Student: How does a binder cover a site that combines strands offering backbone hydrogen bonds with greasy helical surfaces? The target is an AraC family transcriptional regulator from Alistipes indistinctus.

Target sequence: MIETPQTEEPDNFKCHVLIIAPEFLQNLNVDTKHMMPLFLKIATHPCLELSPDESRTLRNFIALIEQETLGEKTEFATDIVSSLISATIYKVGDILGNYLSEHPEVESPVHNRAGAYFKQFTQLLGEHYRRERSVGFYARQLCITPKYLTTLIKHISGKSVSDWIDSYVTLEAKTLLKYSNMSVQEIAYYLNFPNQSFFGSYFKRNTGMSPSQYKAKQ

Starting minibinder, 65 residues: MKIRIYTFDSFEDLIEKIKELIEEIEFDEILLIIIKIHKDGKLYLFPYINFKKGEQVLKDIQQYN

The two are predicted to dock like this:
Amino acid sequence: MIETPQTEEPDNFKCHVLIIAPEFLQNLNVDTKHMMPLFLKIATHPCLELSPDESRTLRNFIALIEQETLGEKTEFATDIVSSLISATIYKVGDILGNYLSEHPEVESPVHNRAGAYFKQFTQLLGEHYRRERSVGFYARQLCITPKYLTTLIKHISGKSVSDWIDSYVTLEAKTLLKYSNMSVQEIAYYLNFPNQSFFGSYFKRNTGMSPSQYKAKQ
Amino acid sequence: MKIRIYTFDSFEDLIEKIKELIEEIEFDEILLIIIKIHKDGKLYLFPYINFKKGEQVLKDIQQYN
């Protein structure tokens, strides 16, 4: 007796791929310090089965994002896309969290510890980036060596500790240049640079243009 | 571009596009993959935060086809 499974429908393969640039993610109101540990915990199990409802929800979000990105640019189009991306990321977080709750054997003690350090690092960075730009400061706060912190953060996030610090400082500088009444000199002192010249060089190294050029640009 | 969305109706097209993206994607871009796989009738998610090594992403997708 031969049993042959048959597909009653045409090939039902359907795949969506969503790729988000890191600079876009930096502008989102998403709790990345809670999201990164979830992705780390499932790193050895990179394929999760979705329920039909979970799949439908994610596909609906992706379709809405696609509709907004392909349509005419409107006053709130970027805000709409940002909100949809945030919702999608949070929904993935829910799925990962539920999966890990149901499959505790998937978690690795090494990855859980590394995730905890990453979360603590990003919290310290958010509190101190205006005044503390040294890797050594953050490593001391975490009671680990600068080498270990750098290796861990680079491995988890793909970015060095210095790159993370520079990203936070540069984003704040851009915000102040565009949306505050502060002079370049006032911004330099606010961000705890020794002088305007030092800030200018730092900003140009990280953005490709001087603070004055950036302020004059849209 | 800040956001890229691709939709594929065949596994072969997905694989070809991933090979193309391996050469193009910056190391620190976030990659989120949602795949409906019909071999066993199940639906799968491949969530990546960093495009660490595109070759590994490709290997994972092919292994779980």

Tutor: It has to satisfy polar backbone groups while fitting side chains against nonpolar ones. All structures and outcomes here are computed, not measured, so real binding may differ. Each mutant is compared with the best design so far, the reference.

Student: Take Y6F+T7L. Binder Tyr6 pairs its backbone with target Val17 and rests on Val17 and Ile19. Binder Thr7 touches target Lys14 and hydrogen-bonds to His16.

Tutor: That is a large predicted loss, with no reliable placement of the binder. Both edits remove a hydroxyl, and losing the His16 bond may contribute.

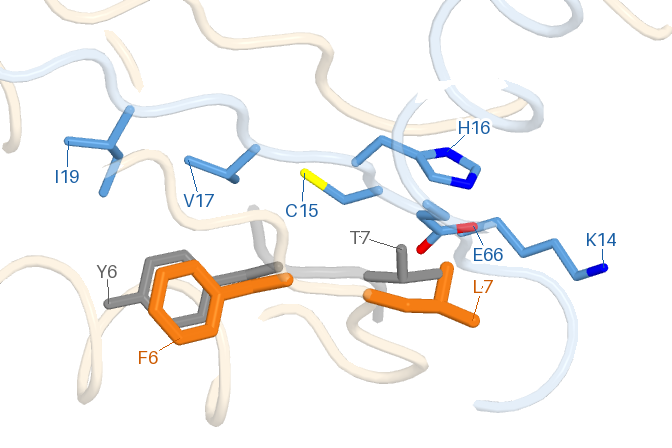
Y6F+T7L, with old side chains in gray, new ones in orange, and target residues including Lys14, His16, Val17 and Ile19 in blue. Dashes in these pictures mark polar contacts in a single prediction; the text follows the consensus of the predictions, so the two can differ.

Student: What about I5K+I30L+D60W? Binder Ile5 sits against target Leu18, Ile65 and Glu66, loop residue Ile30 grazes target Ile19 and Ile20, and helical Asp60 meets target Pro46.

Tutor: Predicted affinity is far lower, and the binding arrangement is uncertain. Lysine's charge may be costly beside nonpolar groups, though any of the edits could be responsible.

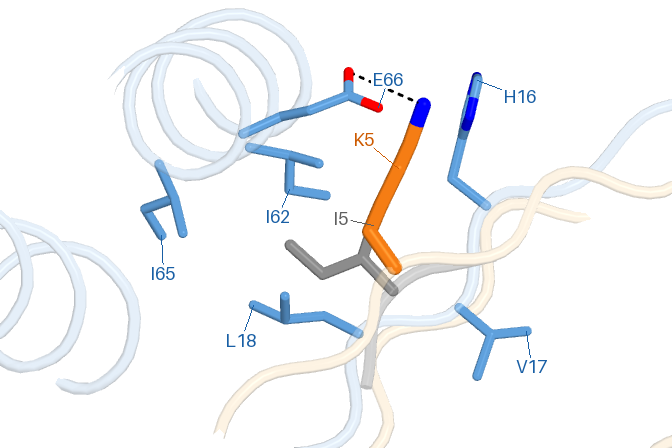
I5K with target Leu18, Ile62, Ile65 and Glu66.

Student: And K2E+P47I? Binder Lys2 has a backbone bond to target Ala21 and touches Phe24. Pro47, in the binder's third strand, contacts target Phe39, Ile42, Leu48 and Leu96.

Tutor: The pair is predicted to be neutral and is not kept. Glu2 retains both contacts, which apparently need no positive charge. Ile47 meets target Ile42 and Val92 and bonds to Pro46's backbone, perhaps offsetting contacts lost elsewhere.

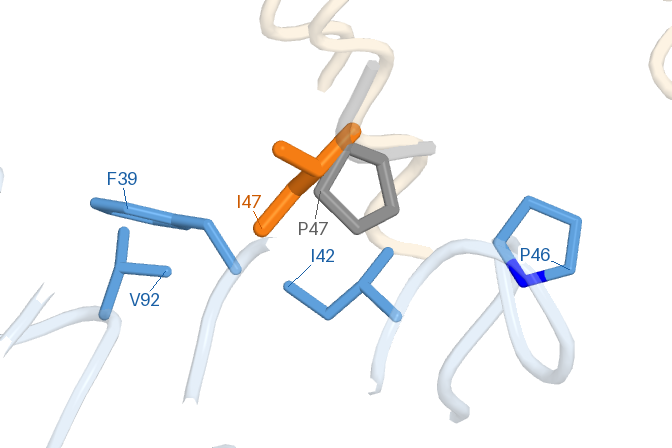
P47I with target Phe39, Ile42, Pro46 and Val92, the old binder laid onto the new pose.

Student: What does Y6F do alone, over target Val17 and Ile19?

Tutor: It is predicted to destabilize the complex, though less than Y6F+T7L, suggesting that T7L adds its own cost. Phe6 keeps tyrosine's contacts, so they don't explain the loss.

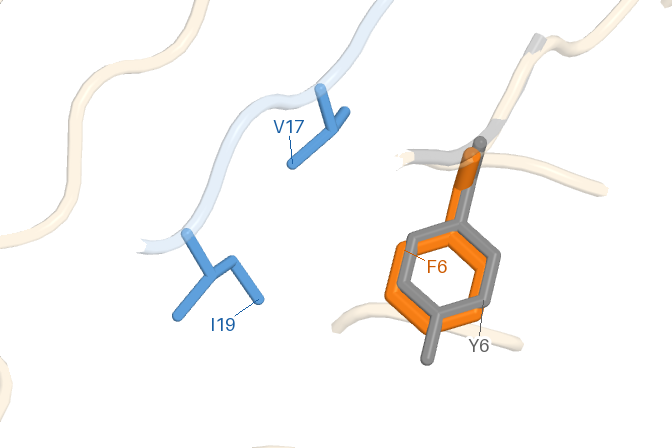
Y6F with target Val17 and Ile19.

Student: F11Q changes a residue in the binder's first helix that leans on target Phe13.

Tutor: Predicted affinity is about the same, and the reference stands. Gln11 still touches Phe13, so an aromatic ring seems dispensable here.

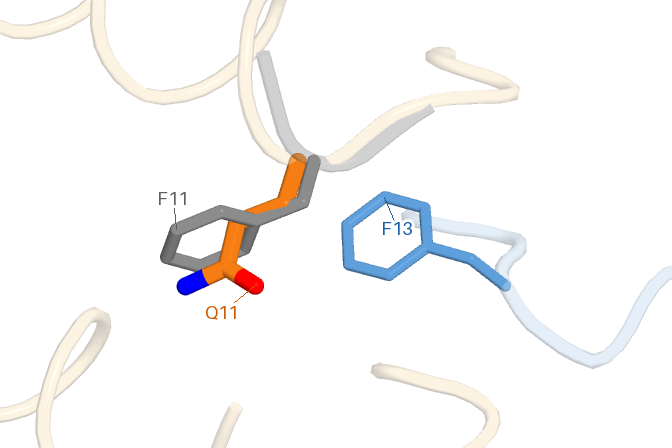
F11Q with target Phe13.

Student: How about K2E+I30P+K36V? Binder Lys2 and Ile30 sit as before, and Lys36, in the second strand, only brushes target Phe13 and Lys14.

Tutor: This is predicted to be neutral, so the starting design remains the reference. The binder shifts: Pro30 meets target Pro22, Ser157 and Gly158, while Val36 pairs with target His16's backbone and touches Leu58 and Ile62. Binder Ile5 leaves target Ile65 and Glu66, so gains and losses may cancel.

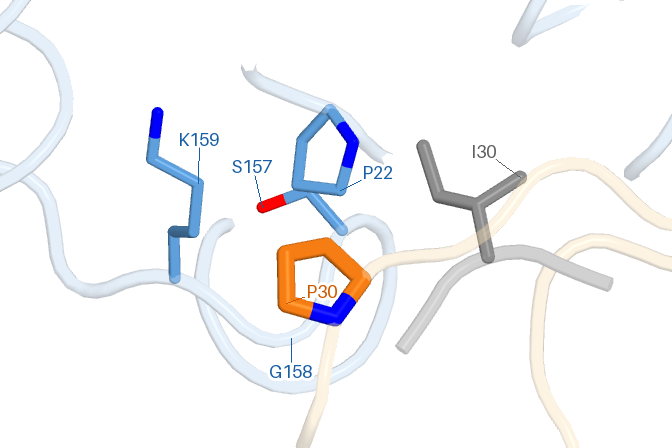
I30P with target Pro22, Ser157 and Gly158, the old binder laid onto the new pose.

Student: Consider I5V+I30P+H38Y. Binder Ile5 contacts target Leu18, Ile65 and Glu66, Ile30 makes glancing contact, and His38 in the second strand has no steady partner.

Tutor: A predicted gain makes this the new reference. Val5 touches target Glu66, Pro30 meets target Ile19, and Tyr38 rests on target Asn12 while bonding to Lys14's backbone. Binder Lys2 also gains a salt bridge with target Glu23. Added strand pairing or a stiffer loop might help, but no edit is isolated.

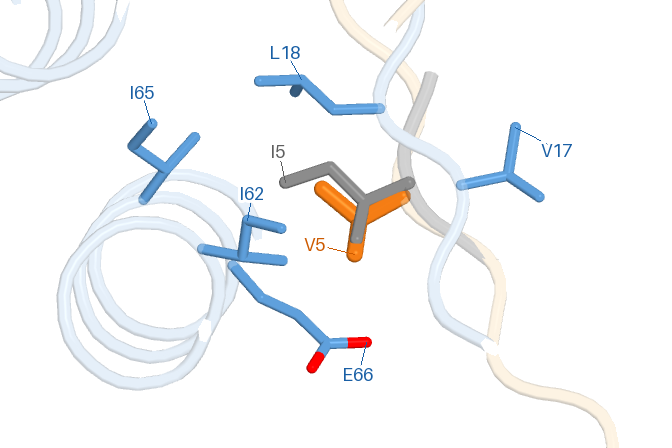
I5V with target Leu18, Ile62, Ile65 and Glu66.

Student: Then what does the reversal Y38H do, beside target Asn12 and Lys14?

Tutor: Predicted affinity hardly changes, and Tyr38 stays. His38 keeps the backbone pairing and hydrogen-bonds to Asn12's backbone. The earlier gain therefore probably owes more to I5V, I30P or both.

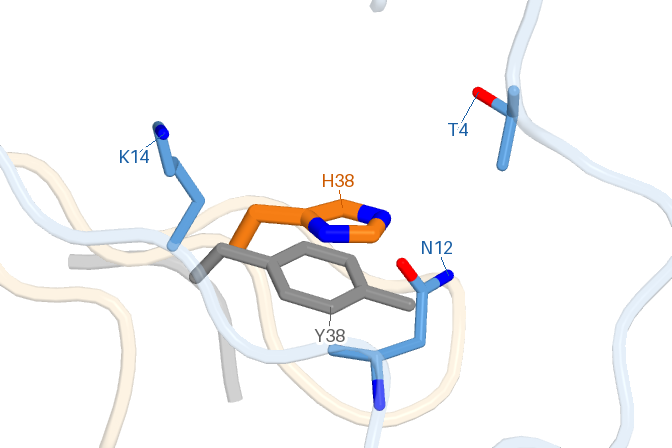
Y38H with target Thr4, Asn12 and Lys14.

Student: I49L alters a binder loop residue lying against target Met36 and Phe39.

Tutor: It is predicted to stabilize the complex and is carried forward. Leu49 touches the same pair. Elsewhere, binder Asp40 gains a backbone bond to target Asn12, and Lys2 loses its salt bridge. Leucine branches farther from the backbone, which may fit this greasy patch better.

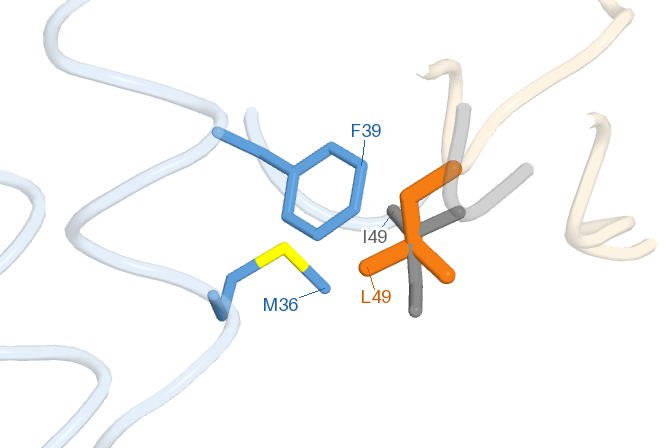
I49L with target Met36 and Phe39.

Student: What of K2W+I3E+Y38F? Binder Lys2 bonds to target Ala21, Ile3 in the first strand contacts target Phe24, Thr69 and Ile85, and Tyr38 meets target Asn12 and Lys14.

Tutor: The combination is predicted to be strongly deleterious. Trp2 and Phe38 keep their backbone bonds, while Glu3 still lies against Phe24 and Ile85. A carboxylate on that nonpolar surface is the likeliest cause, although the other edits may contribute.

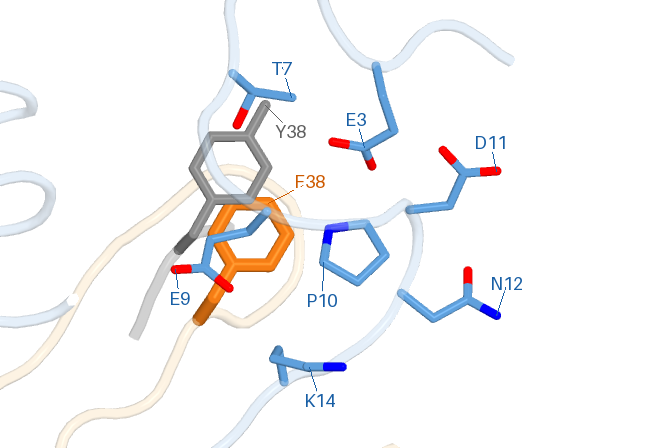
Y38F with target Glu9, Asn12 and Lys14.

Student: And I34D? Ile34, in the binder's second strand, meets target Leu18 through both backbone pairing and packing.

Tutor: Predicted affinity is much lower. Asp34 only skims the target, the Leu18 bond is gone, and binder Leu32 loses target Leu25 and Phe39. Aspartate is charged and a poor strand former, so it probably disrupts packing and pairing together.

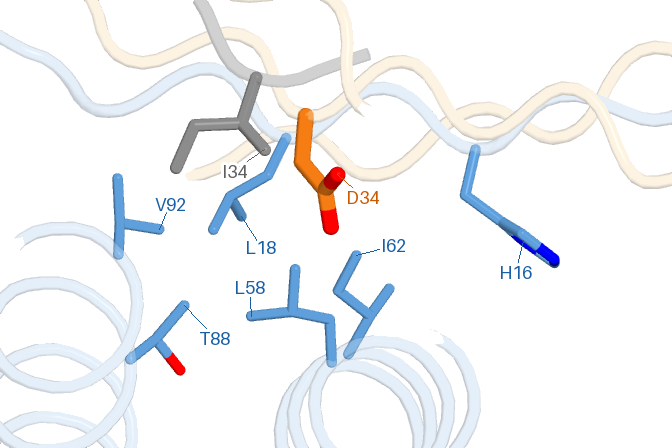
I34D with target Leu18, Leu58, Ile62 and Val92.

Student: In P30L+L45I+F46M, binder Pro30 lightly touches target Pro22 and Leu25. Leu45 pairs with target Leu48's backbone and contacts Leu50, Leu58 and Ile95, and Phe46 rests on target Cys47.

Tutor: That gives a predicted loss. Leu30 remains peripheral, Ile45 touches target Val92 but lacks the backbone bond, and Met46 finds no lasting partner. The binder's third strand may be loosened, though the blame cannot be divided.

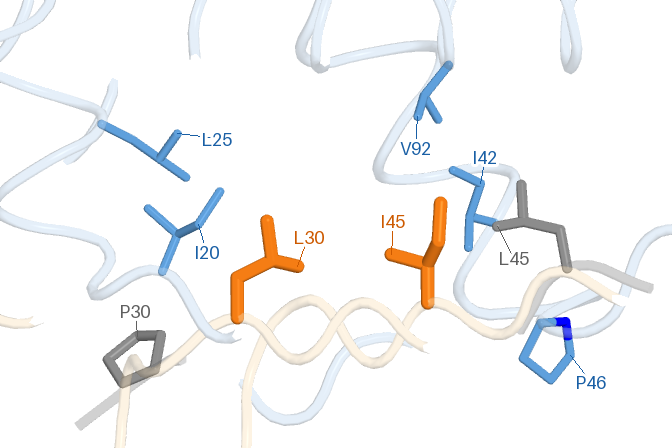
L45I and P30L with target Ile20, Leu25 and Val92, the old binder laid onto the new pose.

Student: How does K2I+I35F+Y64E fare? Binder Lys2 bonds to target Ala21, Ile35 in the second strand touches target Val17, and helical Tyr64 touches target Cys47.

Tutor: It is predicted to destabilize the complex greatly, leaving no trustworthy arrangement to inspect. Crowding by Phe35 or the charge of Glu64 could matter, but both are guesses.

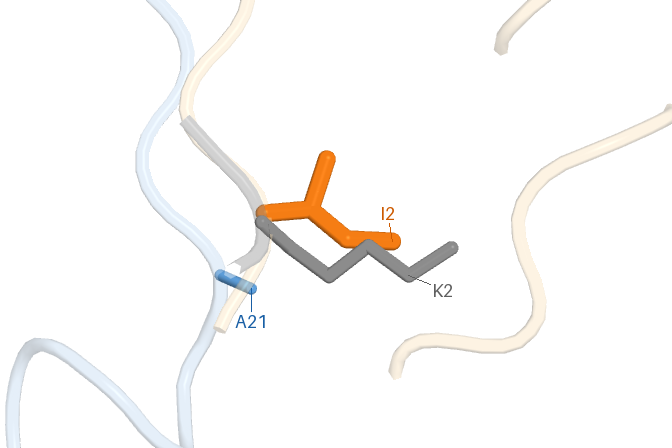
K2I with target Ala21, the mutant laid onto the earlier design's pose.

Student: Now K36V+L43R. In this reference, binder Lys36 pairs with target His16's backbone, touches His16, Leu50 and Arg59, and hydrogen-bonds to Ser55. Binder Leu43 pairs with target Leu50 and contacts Leu50, Pro52 and Ser55.

Tutor: Predicted affinity is higher, and both edits join the reference. Val36 keeps the backbone bond and meets target Leu58, Arg43 preserves leucine's contacts, and binder Thr7 regains its bond to target His16. Valine may suit the strand and spare target Arg59 a nearby positive charge. Still, K36V also appears in an earlier neutral mutant and never alone.

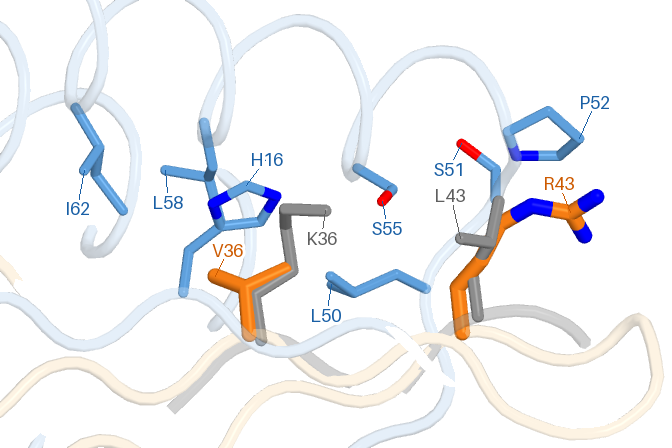
K36V+L43R with target His16, Leu50, Pro52, Ser55 and Leu58.

Student: What about S10K+Y44R+Q63K? Binder Ser10 grazes target Phe13, Tyr44 in the third strand lies on target Cys47 and Glu49, and Gln63 has no regular contact.

Tutor: The set is predicted to be neutral and is not adopted. Arg44 keeps Cys47, and the lysines make little or no contact, which may explain the tolerance.

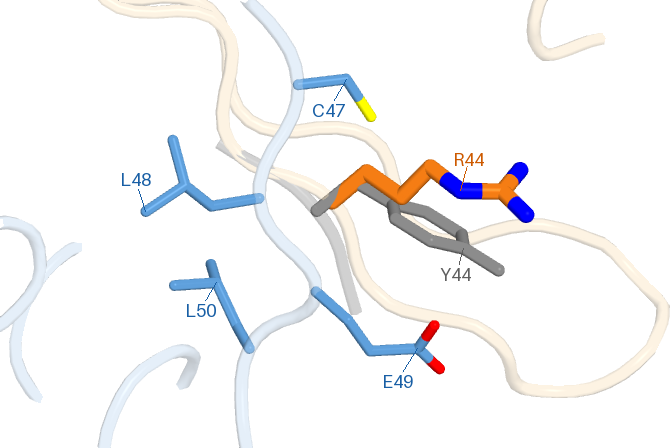
Y44R with target Cys47, Leu48, Glu49 and Leu50.

Student: And Y44R alone, replacing that ring on target Cys47 and Glu49?

Tutor: Predicted affinity is essentially unchanged, so Tyr44 stays. Arg44 only brushes the target strand, suggesting that this side chain contributes little.

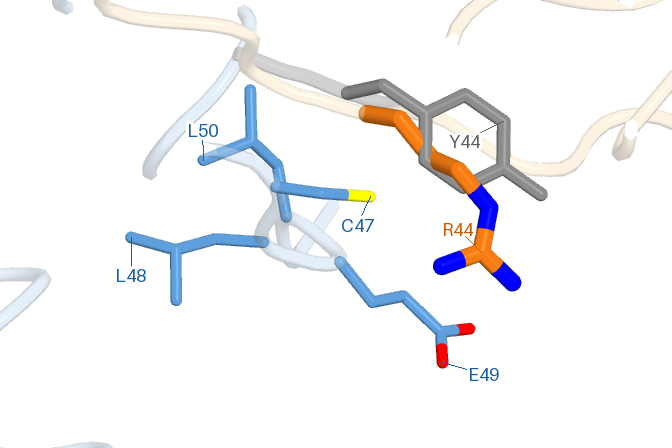
Y44R alone, with target Cys47 through Leu50.

Student: Which design comes out best overall?

Tutor: The one carrying I5V+I30P+K36V+H38Y+L43R+I49L, a large predicted gain over the start, with a confidently modelled interface.

Final sequence: MKIRVYTFDSFEDLIEKIKELIEEIEFDEPLLIIIVIYKDGKRYLFPYLNFKKGEQVLKDIQQYN

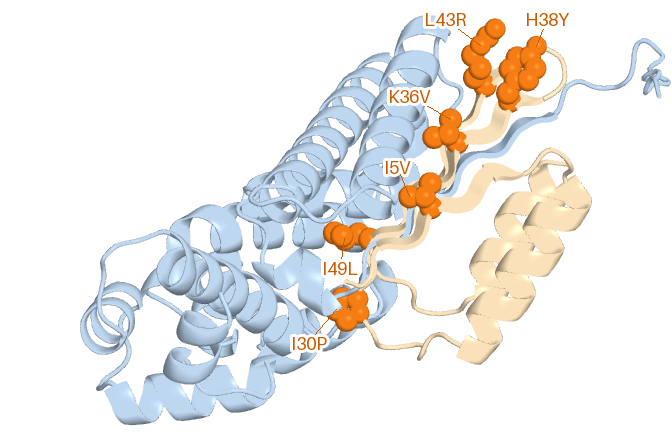
The final complex, with the target pale blue, the binder pale orange, and side chains changed from the start as orange spheres.

Student: So what does this target want from a binder?

Tutor: The predictions favor backbone pairing backed by nonpolar packing. Binder Arg4, Tyr6 and Phe8 pair with target Ile19, Val17 and Cys15. Binder Leu32, Ile34, Val36 and Tyr38 take that target strand's other edge, at Ile20, Leu18, His16 and Lys14. Binder Arg43 and Leu45 pair with target Leu50 and Leu48.

Among binder side chains, single edits favor tyrosine over phenylalanine at 6, isoleucine over aspartate at 34, and leucine over isoleucine at 49. Combined edits point less firmly to a hydrophobe at 3, valine at 5 and 36, threonine at 7, proline at 30, leucine at 45 and phenylalanine at 46. Positions 11, 38 and 44 tolerate the polar alternatives tried.

The predictions disfavor aspartate at 34, probably charge at 3 and 5, and changes that break strand pairing. Even conservative swaps deserve checking, since they can move predicted affinity either way while touching the same target residues.